A tryptophan in a loop near the start of the chain is the most distinctive residue of this site, which also includes several arginines and strands bearing small or hydrophobic side chains. The target is a GGDEF domain-containing protein from Burkholderiaceae, possibly just one domain of it.

Target sequence: GVGAVAGWPRMSCAAPRPITMMIDVDHFKAYNDHYGHPDGDAALQAVARCIQANLRRPGDLAARYGGEEFCVVLPGSDLDSANVVAETIRRAILVLNIPHARSASTALTVSIGAASGTPASSGEPRAATLTKAADAQLYRAKTSGRNRTMP

The binder is a helical miniprotein of 93 residues.

Starting design: MSRRERFRYLMDGKGSDEEFLEFMLDFLQNELGMDEEEAKRLMKKGSENPNVAYAVQFLVDEYLDMIESSSFSEEEKERIRRFFRDLLLSLLQ

Every structure and outcome here is computed, and none has been measured. Each design mutates the current lead, initially the starting design, and is compared with it.

## Design 1

Problem: What does L21I/D65E do in the binder's second and fourth helices?

Solution: The modelled interface holds about level, and the lead stays. Binder L21 rests against target V2 and V5, whereas isoleucine finds no lasting partner. Binder D65 forms a salt bridge with target R126, which the longer glutamate only grazes, and binder E62 loses its bridge to that arginine too. These contacts appear dispensable.

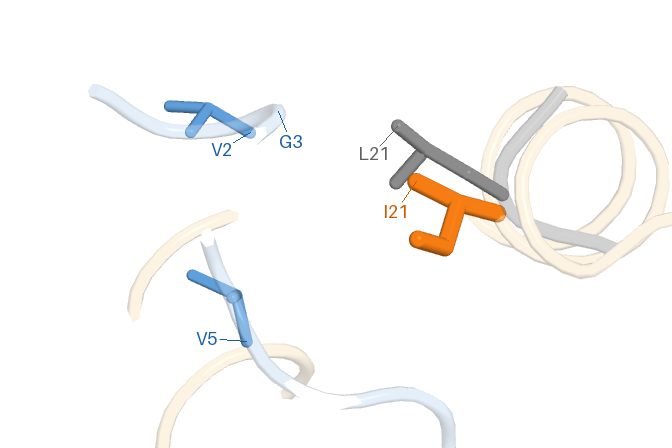
L21I beside target V2, G3 and V5, with the old side chain gray, the new one orange and target residues blue. Each close-up shows one of several predicted models, with close polar atoms joined by dashes; the description keeps to bonds found in a majority of the models.

## Design 2

Problem: How does S90V, in the fifth helix, fare?

Solution: The modelled interface deteriorates sharply, and the design is dropped. Binder S90 hydrogen-bonds to the backbone of target A62, on a strand. With valine, the binder cannot be placed reliably, probably because a branched hydrocarbon cannot replace that hydroxyl.

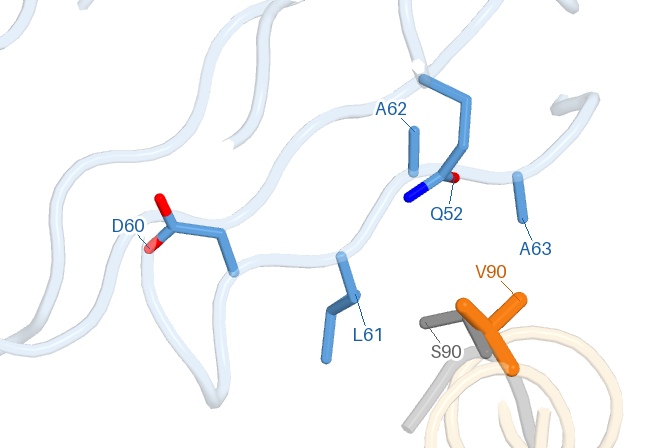
S90V with target Q52, D60, L61, A62 and A63.

## Design 3

Problem: What follows from F20W/F83V, in the second and fifth helices?

Solution: A large deterioration leaves the modelled complex uncertain, so neither mutation is kept. Binder F20 lies against target W8 and R10, while binder F83 covers target A63, Y65, C71 and L130. Tryptophan may crowd the first site, or valine may underfill the second; the pair cannot tell us which.

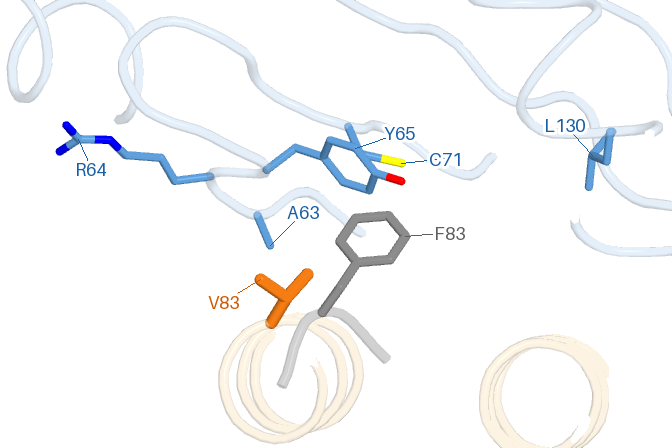
F83V with target A63, R64, Y65, C71 and L130.

## Design 4

Problem: What happens when D65N removes a charge from the fourth helix?

Solution: The modelled interface is essentially unchanged, and the lead stands. Asparagine leans on target P125 instead of pairing with target R126, and binder E62 also loses its bridge to R126. As in design 1, pairing with this arginine seems optional.

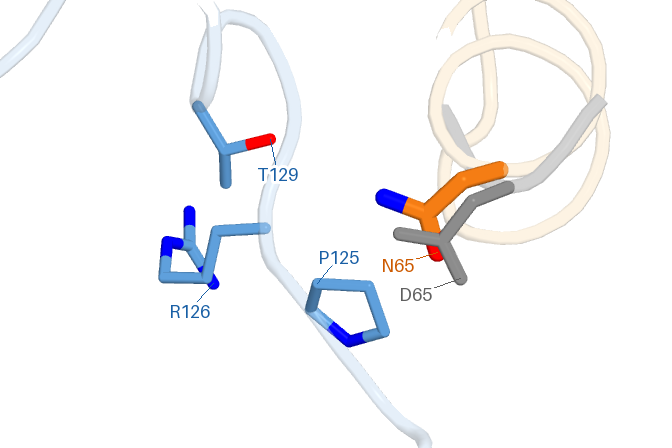
D65N with target P125, R126 and T129.

## Design 5

Problem: And when E62M removes a charge one turn earlier?

Solution: The modelled interface deteriorates severely, and the mutation is discarded. Binder E62 bridges target R17 and R126, while the methionine version has no dependable placement. Since the R126 bridge has already proved expendable, the likelier loss is the pairing with R17.

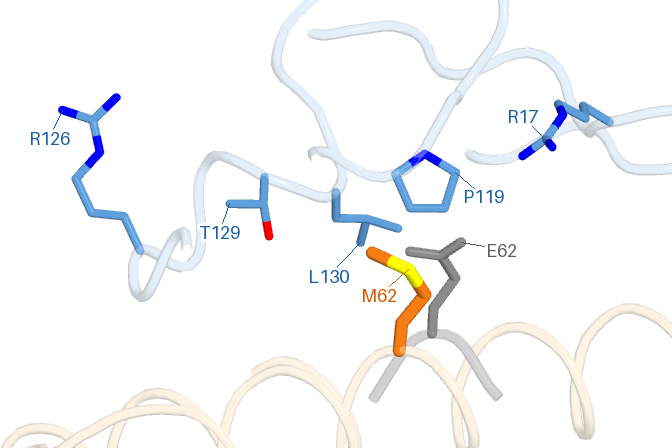
E62M with target R17, P119, R126, T129 and L130.

## Design 6

Problem: What comes of R8M/M11W/M43L, in the first and third helices?

Solution: The modelled interface deteriorates, and all three are set aside. Binder position 8 lets go of target C13. The tryptophan at binder position 11 meets target W8 instead of target M11 and C13. Binder L43 keeps the backbone hydrogen bond to target W8 but no longer reaches target V5. Contacts around this loop rearrange, and no single mutation can be blamed.

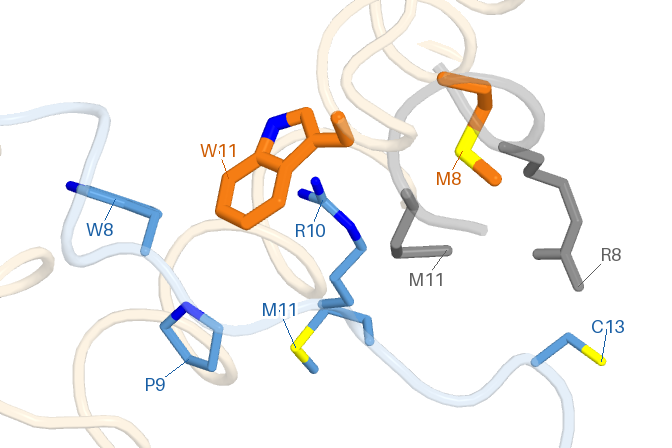
M11W and R8M with target W8, P9, R10, M11 and C13.

## Design 7

Problem: How does the binder take G15Y/A53L, which enlarges a loop residue and one in the fourth helix?

Solution: This pair also makes the modelled interface deteriorate and is not kept. Tyrosine only brushes target R10, as glycine does, and leucine meets the same target W8 and P9 as alanine. Binder M43 loses its backbone hydrogen bond to target W8, and binder F20 loses target R10. The added bulk may displace the target's loop.

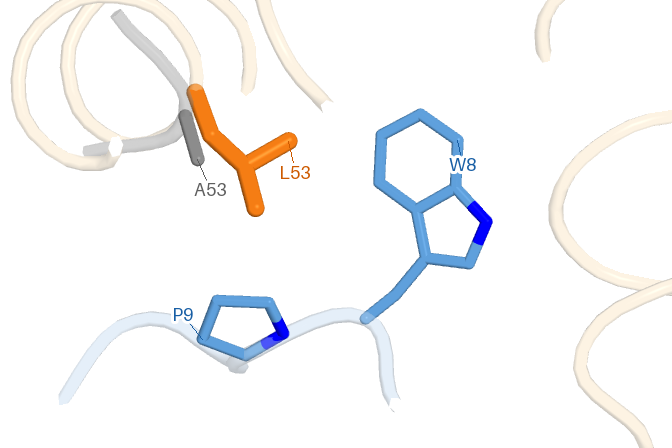
A53L with target W8 and P9.

## Design 8

Problem: What is the effect of Y54K, in the fourth helix?

Solution: Little changes in the quality of the modelled interface, so the lead remains. Tyrosine touches target P9 and M11, and lysine keeps only P9. Binder Q57 loses its hydrogen bond to the backbone of target M11, but binder M11 gains a backbone bond there, which may compensate.

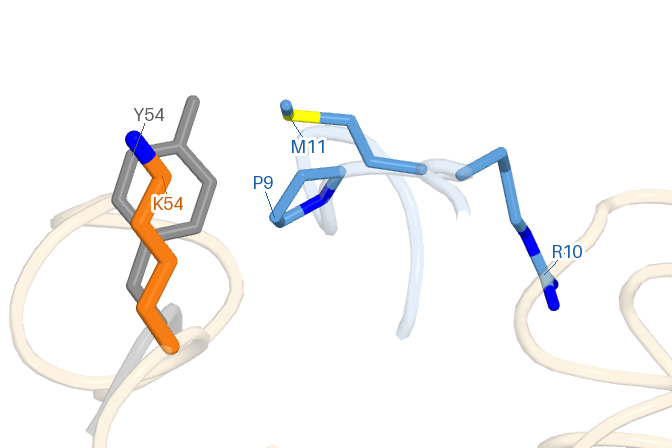
Y54K with target P9, R10 and M11.

## Design 9

Problem: What about Q57L, a turn further along?

Solution: The modelled interface comes out about even, and the mutation is left behind. Binder Q57 lies along target W8, R10 and M11 and hydrogen-bonds to the backbone of target P9 and M11. Leucine retains only W8. Binder Y54 moves from target P9 to A15, P16 and P75, perhaps offsetting the loss.

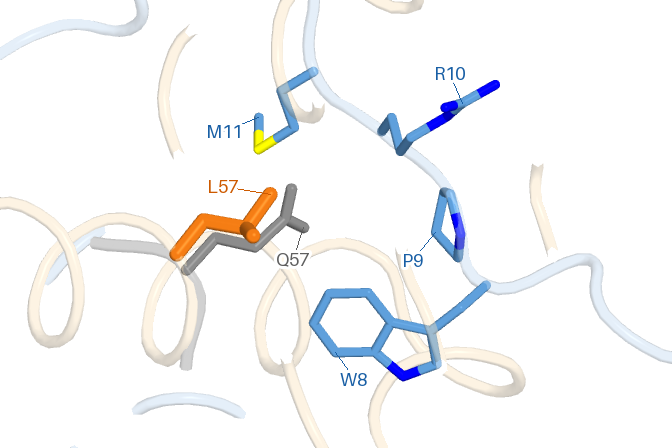
Q57L with target W8, P9, R10 and M11.

## Design 10

Problem: What does G46D do in the third helix?

Solution: The modelled interface neither improves nor deteriorates appreciably, and the lead is retained. Glycine skims target W8 and P9, while aspartate sits against W8. Binder D17 and S47 also gain that tryptophan as binder A53 and V56 lose it, which looks like an even exchange.

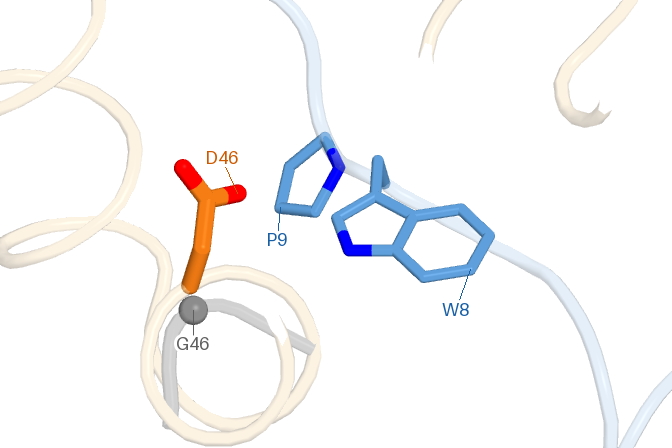
G46D with target W8 and P9.

## Design 11

Problem: How does Y54R/F72Y/L87V fare, spanning the fourth helix, the next loop and the fifth helix?

Solution: The modelled interface deteriorates drastically, with no trustworthy arrangement, and the design is dropped. In the lead, binder Y54 touches target P9 and M11, F72 touches target A127, and L87 covers target L61, A62 and A63. Shortening that leucine could leave a hydrophobic gap, but it is not tested alone.

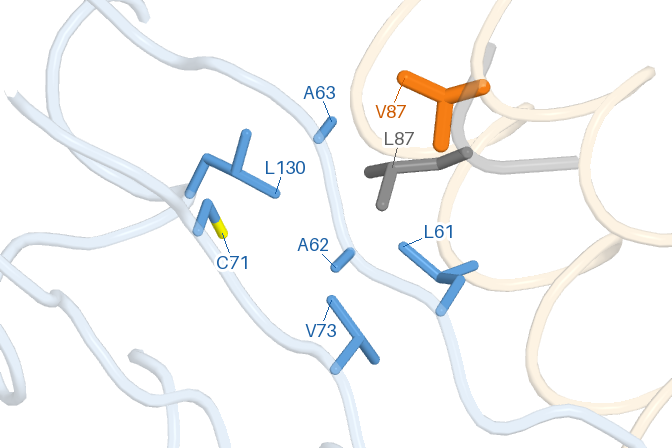
L87V with target L61, A62, A63, C71, V73 and L130.

## Design 12

Problem: What results from S47P/N51K/F72W, in the third helix, the fourth helix and the loop after it?

Solution: The modelled interface improves, and this becomes the current lead. Serine hardly reaches target V5 and W8, whereas proline's ring settles against target A6 and W8. Lysine, like asparagine, only skims target P58 and G59, and tryptophan keeps target A127. Binder Y54 shifts to target A15, P16 and P75, as it does in design 9 without benefit. Proline's closer fit is a plausible contributor, though the credit belongs to the group.

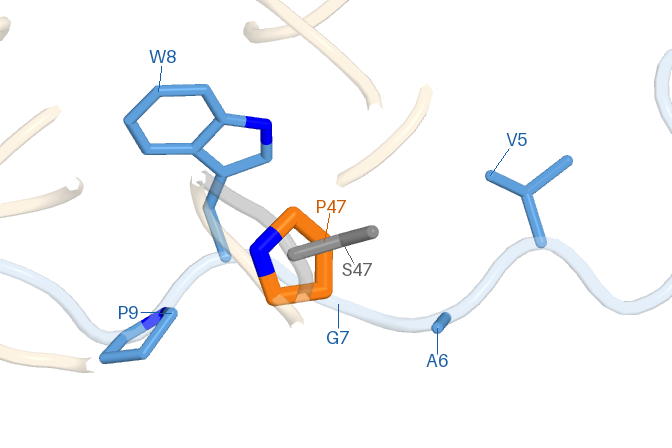
S47P with target V5, A6, G7, W8 and P9.

## Design 13

Problem: What happens when M66E adds a charge to the fourth helix?

Solution: The modelled interface improves, and E66 is carried forward. Methionine rests on target A127, while glutamate makes only light contact with target A128 and T129. A polar side chain may suit this loop's edge, but the contacts do not explain the gain.

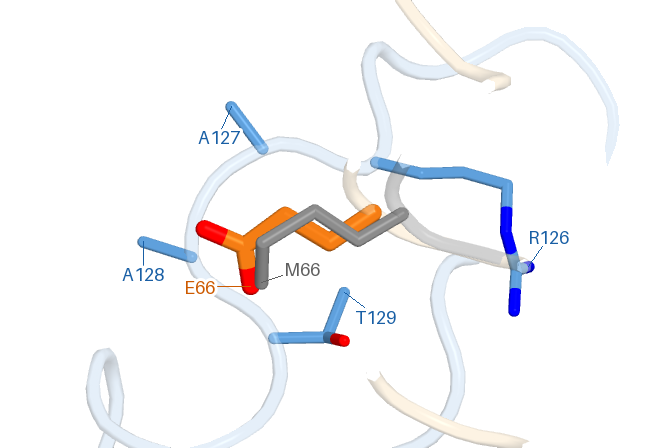
M66E with target R126, A127, A128 and T129.

## Design 14

Problem: What does E62M/D65E/Q93T do, changing the fourth helix and the binder's last residue?

Solution: The modelled interface deteriorates, and the lead is unchanged. Binder E62 now hydrogen-bonds to target T129; methionine lies against target T129 and L130 without that bond. Binder E65 trades the bridge with target R126 for contact with target A127, and threonine nearly loses target Q52. Design 5 makes E62M the main suspect.

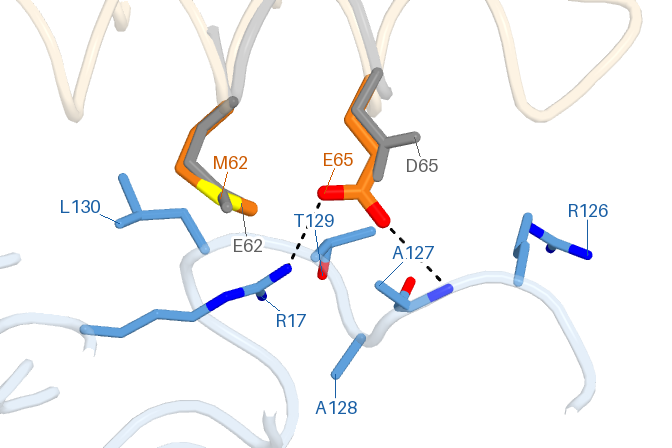
E62M and D65E with target R17, R126, A127, A128, T129 and L130.

## Design 15

Problem: How does V56I/D61E, which adds a carbon to each of two fourth-helix residues, turn out?

Solution: The modelled interface stays much the same, and neither is adopted. Isoleucine touches target W8 just as valine does, and neither acid at binder position 61 finds a regular partner.

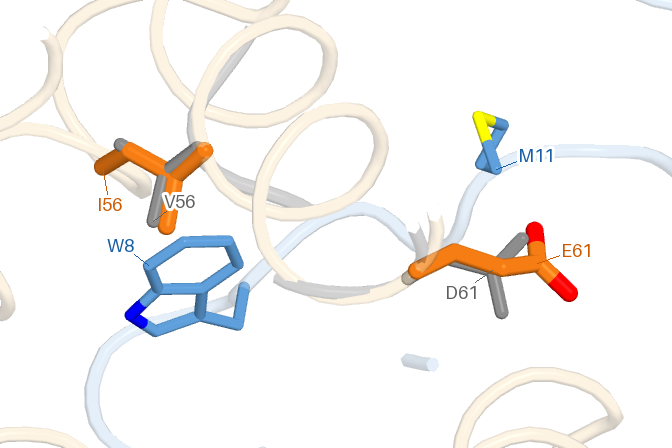
V56I and D61E with target W8 and M11.

## Design 16

Problem: What follows from K51R/D65N, at opposite ends of the fourth helix?

Solution: The modelled interface improves, giving a new lead. Where lysine only grazes the target, arginine lies on target P58 and hydrogen-bonds to the backbone of target P75, despite the like charge of target R57 nearby. Binder N65 gives up the R126 salt bridge, bonds to target T129 and the R126 backbone, and touches target A120 and P125. Binder R4 and E62 gain backbone bonds to target A120 and L130, respectively. D65N alone makes no difference in design 4, so the gain may depend on R51 or the intervening mutations.

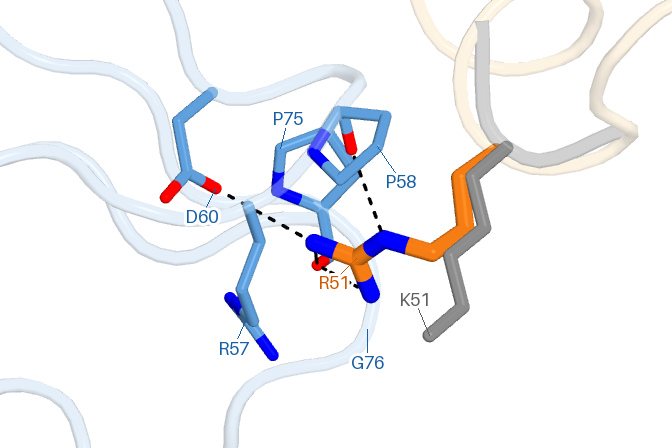
K51R with target R57, P58, D60, P75 and G76.

## Design 17

Problem: What is the effect of R8A/L88R, in the first and fifth helices?

Solution: The modelled interface deteriorates steeply, and the lead stays. Binder R8 now hydrogen-bonds to the backbone of target A120 and S121, beyond alanine's reach. Binder L88 only brushes target L61, and arginine there finds no partner. Binder R4 loses its bond to target A120, and binder E62 its bonds to target T129 and L130. Losing R8 may loosen this network, though L88R could contribute.

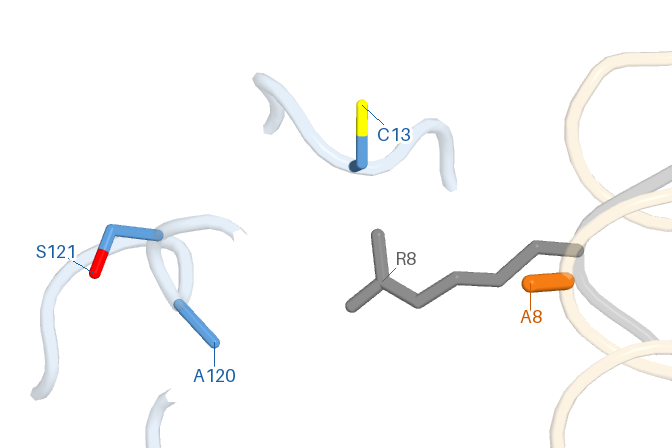
R8A with target C13, A120 and S121.

## What this target wants

Design 16 is the best overall, carrying S47P/N51R/D65N/M66E/F72W. Its modelled interface is confidently predicted and greatly improved over the start.

Final design: MSRRERFRYLMDGKGSDEEFLEFMLDFLQNELGMDEEEAKRLMKKGPENPRVAYAVQFLVDEYLNEIESSSWSEEEKERIRRFFRDLLLSLLQ

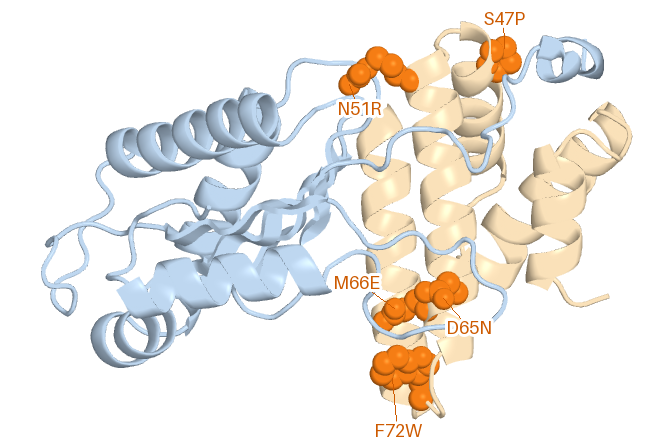
The final complex, with the target pale blue, the binder pale orange and the side chains that differ from the start as orange spheres.

The predictions favor surrounding target W8 with binder F20, M43, P47, A53 and V56, and covering the target's strands with hydrophobic F83 and L87. Beside these strands, binder position 90 favors a small hydrogen-bonding side chain. These hydrophobic assignments rest on contacts and grouped mutations, whereas S90 is tested alone.

The polar side favors glutamate at binder position 62, reaching target R17, T129 and L130, and glutamate over methionine at 66. Hydrogen bonds to the target's backbone from binder R4, R8, R51 and N65 complete the best model, while a salt bridge to target R126 appears unnecessary. Binder positions 46, 54 and 57 tolerate the single substitutions tried.

The predictions most clearly disfavor valine at 90 and methionine at 62. With less certainty, they warn against shrinking binder R8, F83 or L87, and against adding bulk at binder positions 11, 20 or 53 beside the target's tryptophan loop.